# Side-chain chemistry at the interface of a minibinder and a biotin carboxyl carrier protein

A site made of a helix, exposed strand edges and loops poses a mixed chemical problem. A binder has to satisfy backbone hydrogen-bonding groups, cover nonpolar side chains and accommodate nearby charges, all while keeping its own fold. Here the target is the biotin carboxyl carrier protein of acetyl-CoA carboxylase from Lachnospiraceae, possibly represented by only part of its sequence, and the binder is a 72-residue minibinder.

Target sequence: MELKDIKELLKAFDESESSYFSLKQDGVNIKLKKPSETVAVSVAPVAQADPVAMPQASAQAAQPVPAASTTEAEEPKEDTDGTKVLAPLVGVFYAAPTPEASAYVQVGDIVKEGQILCLIEAMKMMSEITAPKDGVIKKIYVKNQDVVGFEDPLFLIGD

Starting binder sequence: GPPKVYEIEIELEGPAGNSPAAVVMRHMARLRAYVDYLEREYPGGTIEILRVRIHVRKDEVSAKGIFRLRIN

Structure prediction before any mutation:
Amino acid sequence: MELKDIKELLKAFDESESSYFSLKQDGVNIKLKKPSETVAVSVAPVAQADPVAMPQASAQAAQPVPAASTTEAEEPKEDTDGTKVLAPLVGVFYAAPTPEASAYVQVGDIVKEGQILCLIEAMKMMSEITAPKDGVIKKIYVKNQDVVGFEDPLFLIGD
Amino acid sequence: GPPKVYEIEIELEGPAGNSPAAVVMRHMARLRAYVDYLEREYPGGTIEILRVRIHVRKDEVSAKGIFRLRIN
């Protein structure tokens, strides 16, 4: 499947008047759809050009309580049981889909194979990284916006 | 005629081989190349990247991109 083939497929799809096309060949799966057009013909929705609400983020966080440094530094270092999820490419790690959103996962969460764990930004694309197996998040090695390298550990998944 | 809009899903699959990360990089580079090609071949149109997802398993690596192409 070459790059130019996608243009030919689009031309054929457009000429066929079909609304859906699917092709699977040599490890490449392509699906083409025309958006549903039947829905909003009569809807004249939104005269409201603007955001209706100025959300009031009372983000005036009173100060978070700084944890006194009662860090028993003996944080578990021998917790090596489990499967490490390694960065599959170099990029910038993000724990959540937007700055306002909660993280996809936290330590202690149960995850399923295929469940999204984080994003890595590379090649001008935000890529969702998924869990390679079912399990429990035992550790998260990186923080939001860290630059990660190839095969840097991101998560530890155990039973 | 009226502008045309397409949703395009491209999923690349392959064995993980000896270097799953190399396969990931290849898949991602191919997805990027599809986007760049479509931008070049439809001047005056737009392409949006709606979703990119990477799934790495012990024996298989896949990457899926969902794009929206608008052509005038």

All structures and effects described here are computed predictions, and none has been checked by experiment.

In the starting model, the binder's first strand pairs with the target backbone between Gly27 and Lys33, and its second strand pairs with target Glu128 and Thr130. The binder's helix lies against target Leu89, Met123 and Met125 and reaches the target's N-terminal helix. Each variant is compared with the parent sequence, the best design up to that point, which is initially the starting binder.

## 1. V5E

V5E is predicted to leave the stability of the complex essentially unchanged. Binder Val5, in the first strand, rests against target Pro35, and glutamate does the same. Its methylene groups can probably supply this modest contact while the carboxylate stays in water. The parent sequence is retained.

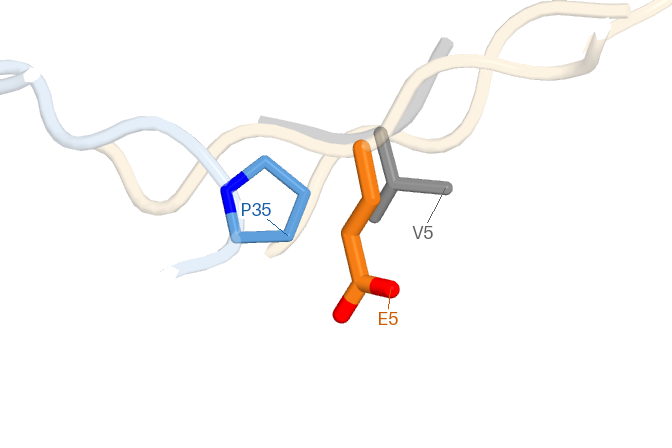
Close-up of V5E beside target Pro35, with the old side chain in gray, the new one in orange and target residues in blue. These views use one predicted model apiece and draw its polar contacts as dashes; the text goes by what most predictions agree on, which may be fewer bonds.

## 2. A21K

A21K has no appreciable predicted effect on stability. Ala21, early in the binder's helix, touches target Phe150; lysine keeps this contact and extends to target Glu151, though without a salt bridge. Elsewhere, binder Arg32 gains a hydrogen bond to the backbone of target Met123, while binder His55 loses one to target Thr130. The site appears to have room for a longer side chain without rewarding it, and the mutation is not kept.

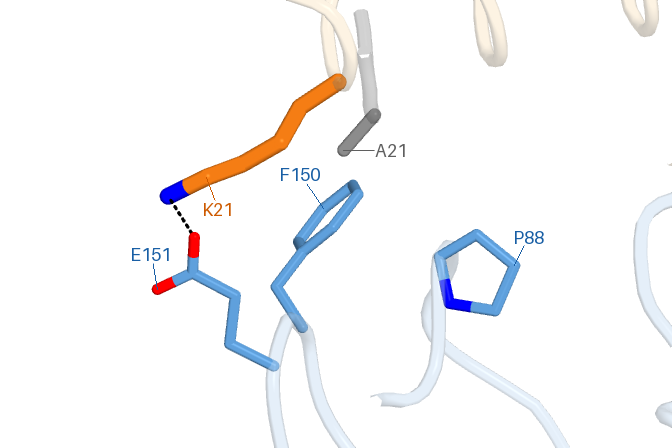
Close-up of A21K with target Pro88, Phe150 and Glu151.

## 3. E11D+Y42G+R51Q

Together, these mutations are predicted to destabilize the complex. In the binder's first strand, Asp11 keeps the backbone pairing with target Asn29 but lacks the additional hydrogen bond made by the longer glutamate. Glycine at binder loop position 42 removes the ring that lay against target Lys7 and Leu10, and neighboring binder Glu41 loses its salt bridge to that lysine. In the second strand, Gln51 scarcely reaches target Glu128, which arginine contacted.

Each mutation shortens a side chain and gives up an interaction, so the cost cannot be assigned to any one of them. The parent sequence stands.

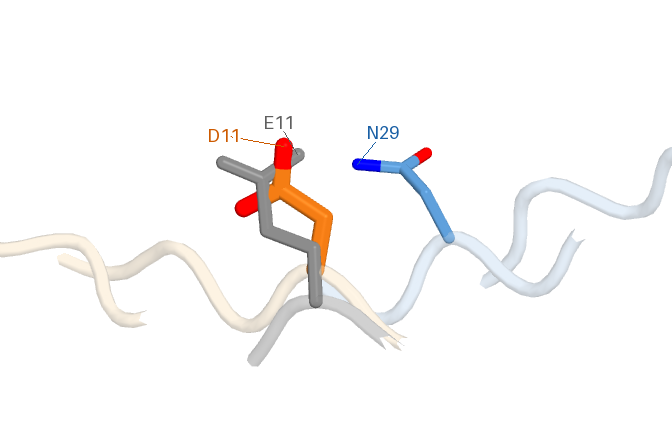
Close-up of E11D with target Asn29.

## 4. L69E

The model predicts that L69E strongly destabilizes the complex. Leu69, in the binder's third strand, only grazes target Leu10, yet the variant has no reliably modelled binding arrangement. So marginal a contact does not explain the result. The leucine may instead support the binder's hydrophobic core, where a carboxylate would be costly to bury, and it is retained.

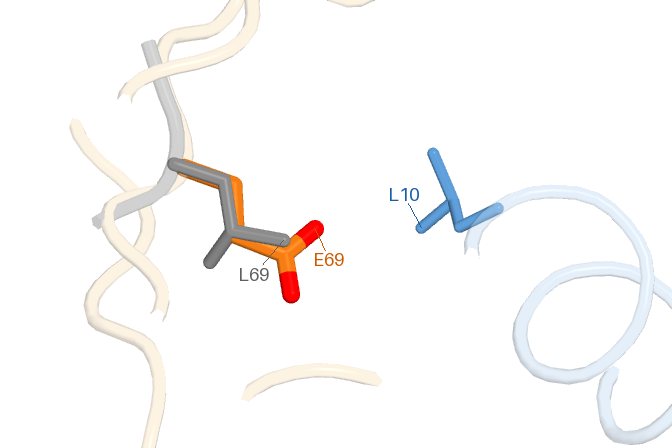
Close-up of L69E with target Leu10.

## 5. Y37D

Y37D is predicted to destabilize the complex. From the binder's helix, Tyr37 spreads across Leu3, Lys4, Ile6 and Lys7 of the target's N-terminal helix, whereas aspartate just brushes Leu3. A new hydrogen bond from binder Tyr34 to the backbone of target Met1 does not make up the difference.

Although the lysines might seem to invite an acid, their long stems also offer nonpolar surface. The likely lesson is that this patch benefits more from a broad ring than from a short, charged side chain. Tyr37 stays.

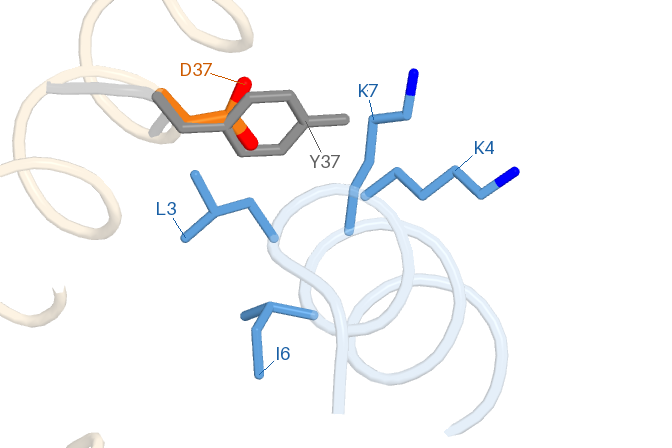
Close-up of Y37D with target Leu3, Lys4, Ile6 and Lys7.

## 6. I54F

Destabilization of the complex is the predicted result of I54F. Ile54, in the binder's second strand, sits against target Ser127 and Ile129. Phenylalanine preserves the backbone hydrogen bonds to target Glu128 and Thr130 but loses the Ile129 contact, and binder Met25 separates from target Met123. Both side chains are hydrophobic, so shape is the probable cause: a flat ring may fit poorly where a compact, branched group nests. The mutation is discarded.

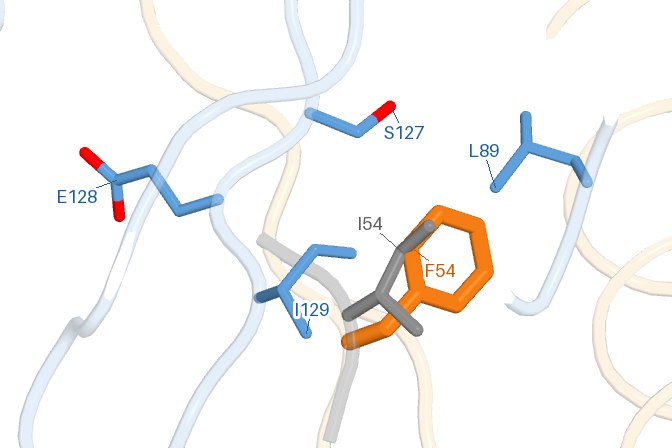
Close-up of I54F with target Leu89, Ser127, Glu128 and Ile129.

## 7. M25E

With M25E, predicted stability remains about the same. Met25 of the binder's helix lies against target Leu89 and Met123, and glutamate makes only glancing contact with either. The contacts alone do not explain this tolerance, although binder Met28 covers the same target residues in the parent sequence and may make Met25 partly redundant. The parent sequence is unchanged.

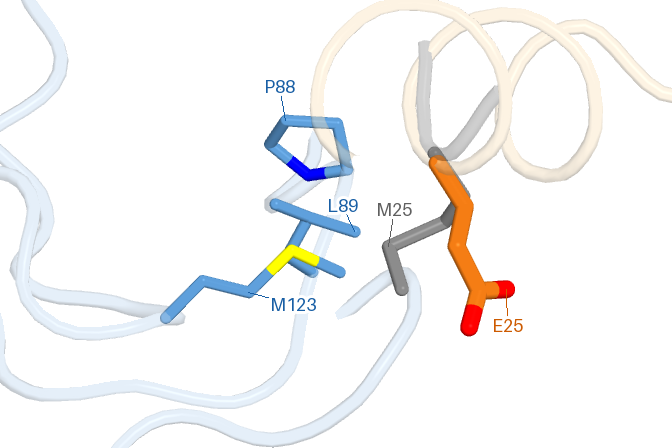
Close-up of M25E with target Pro88, Leu89 and Met123.

## 8. E7R+L38E+V52F

This combination is predicted to destabilize the complex severely. In the parent sequence, first-strand Glu7 pairs through its backbone with target Lys33, helical Leu38 touches target Ile6, and second-strand Val52 lies on target Met125 and Ser127 while pairing with Glu128. The variant cannot be placed on the target with confidence, so its contacts are unknown.

Charge repulsion near the target lysine, an acid against the isoleucine and crowding by the new ring are all plausible, but they cannot be separated. None of the mutations is kept.

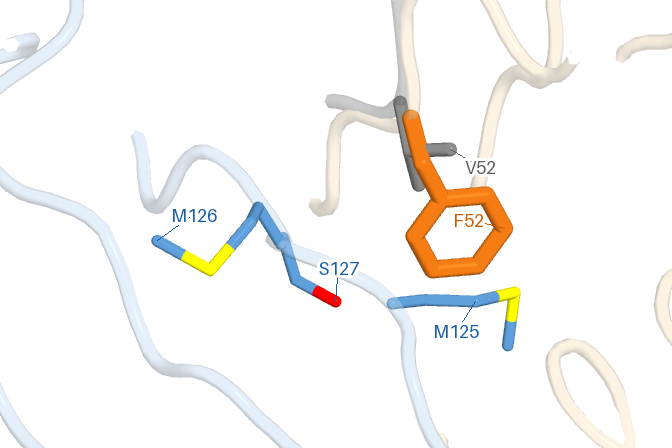
Close-up of V52F with target Met125, Met126 and Ser127.

## 9. V24S+G44N+D59Y

These mutations are jointly predicted to stabilize the complex. Serine at position 24 of the binder's helix touches target Pro88, as valine did, while binder loop positions 44 and 59 have no persistent target contact before or after mutation. The gains appear elsewhere: binder Ser19 forms a hydrogen bond to target Glu151, binder Ala21 also meets Glu151, and binder Met25 reaches target Phe150.

A smaller residue at position 24 may let the helix settle against these target loops, but effects of the other mutations on the binder's fold cannot be excluded. All three are carried into the new parent sequence.

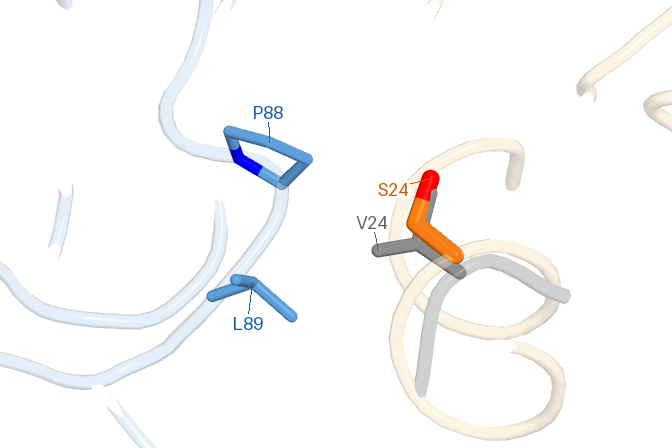
Close-up of V24S with target Pro88 and Leu89.

## 10. E7V

E7V is predicted neither to stabilize nor to destabilize the complex noticeably. Valine keeps the binder's backbone pairing with target Lys33 and adds contact with target Pro35. Binder His55 gains a hydrogen bond to target Glu113, while binder Glu9 loses its salt bridge to target Lys31. Position 7 seems to contribute mainly through its backbone, which strand-favoring valine supplies equally well. Glu7 remains in the parent sequence.

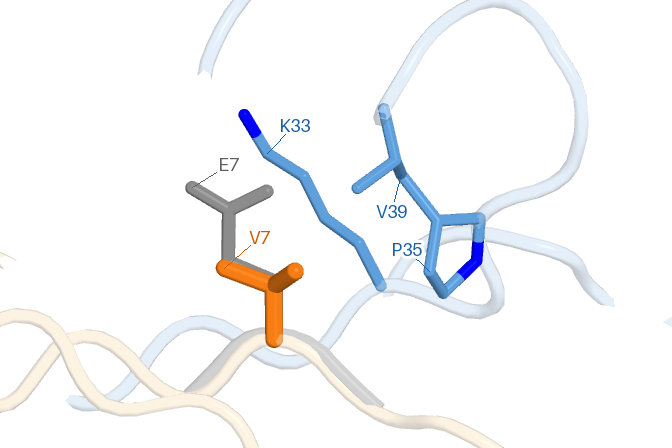
Close-up of E7V with target Lys33, Pro35 and Val39.

## 11. S19N

The single mutation S19N is predicted to stabilize the complex. In the loop before the binder's helix, Ser19 was hydrogen-bonded to target Glu151, whereas asparagine has no lasting target contact. The helix contacts rearrange: binder Pro20 meets target Phe150, binder Leu31 meets target Met125, and binder Ser24 exchanges its packing against target Pro88 for a hydrogen bond to that residue's backbone. Binder Ala21 and Met25 give up their contacts with target Glu151 and Phe150, respectively.

The benefit is therefore probably indirect. Asparagine often caps the start of a helix and may seat this one more favorably. Asn19 joins the parent sequence.

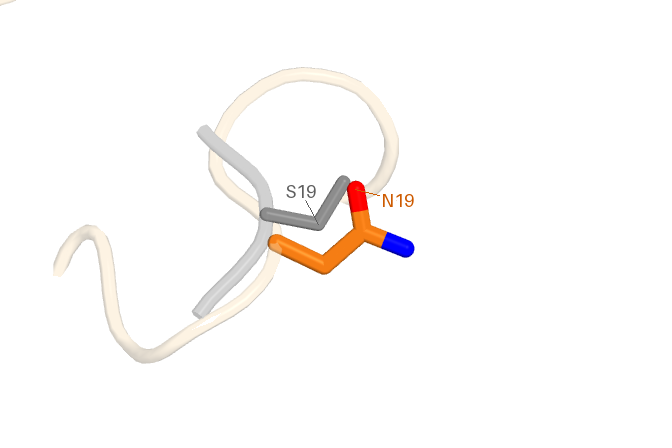
Close-up of S19N, with the old binder laid onto the new pose and no target residue near enough to be drawn.

## 12. L12Y+E13K+L31F

A large destabilization of the complex is predicted for this variant. The mutated binder residues keep their partners: first-strand Tyr12 touches target Val28, Lys13 pairs with the backbone of target Gly27, and helical Phe31 lies on target Met125. However, binder Pro20 leaves target Phe150, binder Leu38 leaves target Ile6, and binder Ser24 reverts from hydrogen bonding to simple contact with target Pro88.

The added bulk may displace the helix, although the charge reversal could also contribute. The parent sequence is kept.

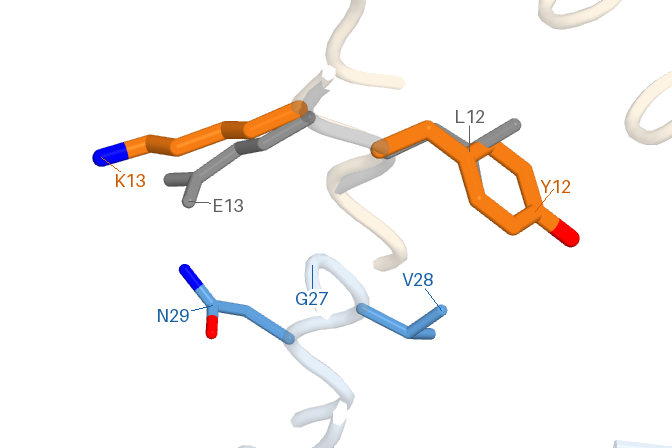
Close-up of E13K and L12Y with target Gly27, Val28 and Asn29, the old binder laid onto the new pose.

## 13. Y6M+S24Y+E41Q

These mutations are predicted to destabilize the complex markedly. In the parent sequence, first-strand Tyr6 lies among target Leu10, Phe13, Asp14 and Lys34 and hydrogen-bonds to Asp14. In the binder's helix, Ser24 bonds to the backbone of target Pro88, and Glu41 forms a salt bridge with target Lys7.

No dependable arrangement emerges for the variant. Methionine lacks the ring and hydroxyl, tyrosine may be too large beside the proline, and glutamine lacks the charge; any of these could matter. The variant is set aside.

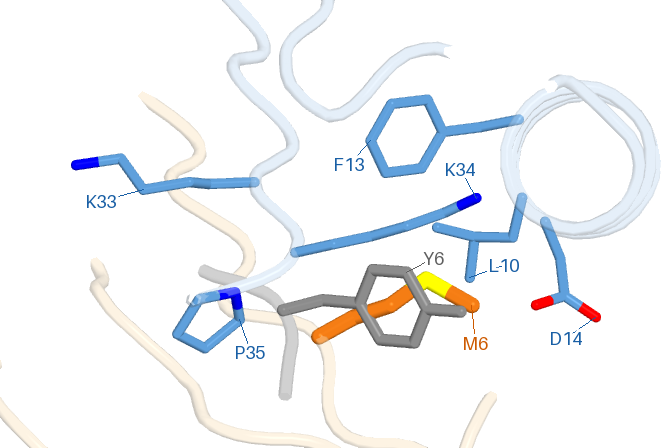
Close-up of Y6M with target Leu10, Phe13, Asp14, Lys33, Lys34 and Pro35.

## 14. L12F

L12F leaves the predicted stability roughly where it was. Phenylalanine contacts target Val28 as leucine did; binder Glu13 gains a hydrogen bond to target Asn29, and binder Leu38 loses contact with target Ile6. An aromatic ring is thus tolerated at binder position 12, suggesting that the penalty in variant 12 arises from the tyrosine hydroxyl, the accompanying mutations or their combination. Leu12 is retained.

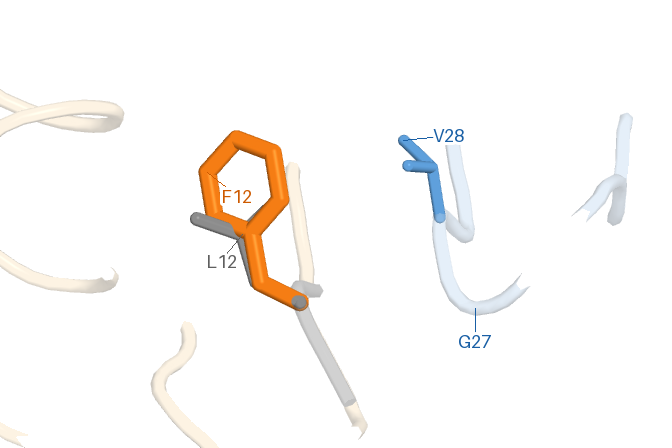
Close-up of L12F with target Gly27 and Val28.

## 15. V5L+Y6W+E9R

Little change in stability is predicted for these first-strand mutations. Binder Leu5 still touches target Pro35. Binder Trp6 covers target Leu10, Phe13 and Asp14, but loses the hydrogen bond to Asp14 and the contact with Lys34. Binder Arg9 keeps its backbone pairing and packing with target Lys31, without the salt bridge.

Unless opposing effects cancel, aromatic coverage and strand pairing appear to matter more here than the lost polar interactions. The parent sequence is not replaced.

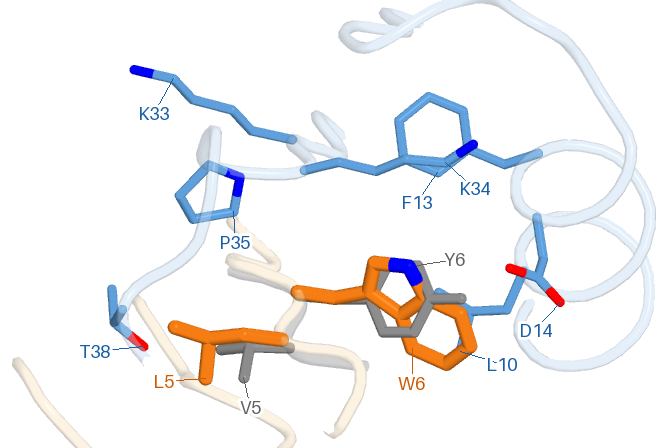
Close-up of Y6W and V5L with target Leu10, Phe13, Asp14, Lys33, Lys34, Pro35 and Thr38.

## 16. Y6D+E9Q+E41L

This variant is predicted to destabilize the complex greatly. The binder shifts on the target, and its first strand pairs with a different segment. Binder Asp6 leaves the patch around target Leu10 and Phe13 for Gln25 and Asp26, bonding to the latter's backbone but lying close to its negative charge. Binder Gln9 pairs with target Lys24 instead of Lys31, and binder Leu41 loses touch with target Lys7. The salt bridge between binder Lys4 and target Asp14 also disappears.

Because variant 15 tolerates losing the acid at position 9, removal of the ring at position 6 is a likelier cause, although E41L may contribute. The mutations are not adopted.

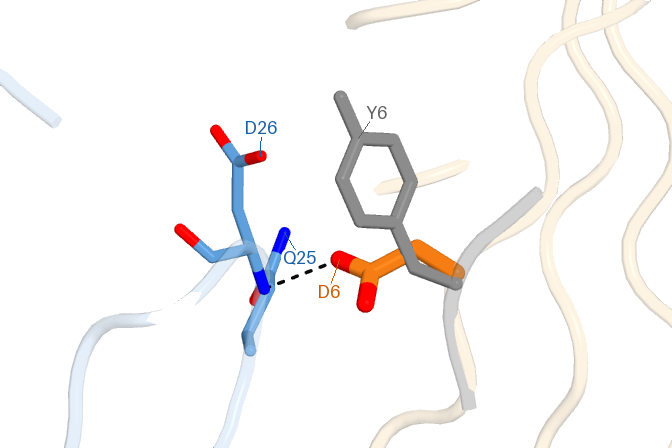
Close-up of Y6D with target Gln25 and Asp26, the old binder laid onto the new pose.

## The resulting design

The best design is variant 11, which carries S19N+V24S+G44N+D59Y. Its complex is predicted to be far more stable than the starting one, and its interface is modelled with confidence.

Final binder sequence: GPPKVYEIEIELEGPAGNNPAAVSMRHMARLRAYVDYLEREYPNGTIEILRVRIHVRKYEVSAKGIFRLRIN

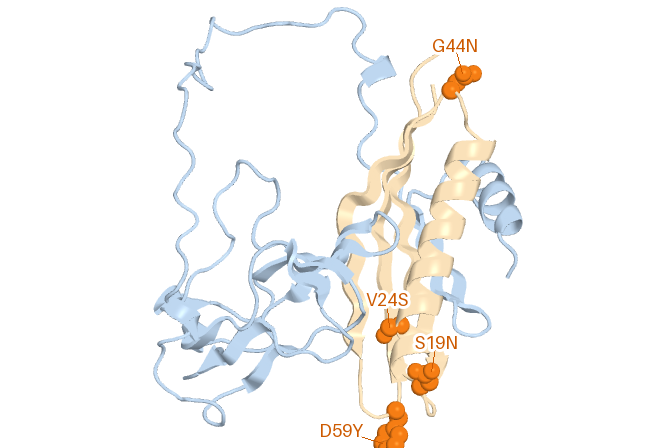
The whole final complex, with the target in pale blue, the binder in pale orange and side chains that differ from the start as orange spheres.

## What the predictions favor for this target

The predictions favor a binder strand paired along target Gly27 to Lys33, with broad side chains covering the target's N-terminal helix. Tyrosine at binder position 37 has direct support, while grouped mutations suggest an aromatic residue at position 6. Binder Leu38, Glu41 and Tyr42 complete this patch, though none is varied alone.

On the other side of the interface, the models favor compact, branched Ile54, which finally rests on target Pro88 and Leu89, with binder Met28 and Leu31 covering target Met125. Asn19 is favored in a binder carrying Ser24, whose small polar side chain suits the backbone of target Pro88. Binder positions 5, 7, 12, 21 and 25 tolerate the single mutations examined there.

The changes to avoid, according to these predictions, are a short acid in place of Tyr37 and probably Tyr6, a phenylalanine ring at position 54, and an acid at position 69, where leucine appears to matter despite hardly meeting the target.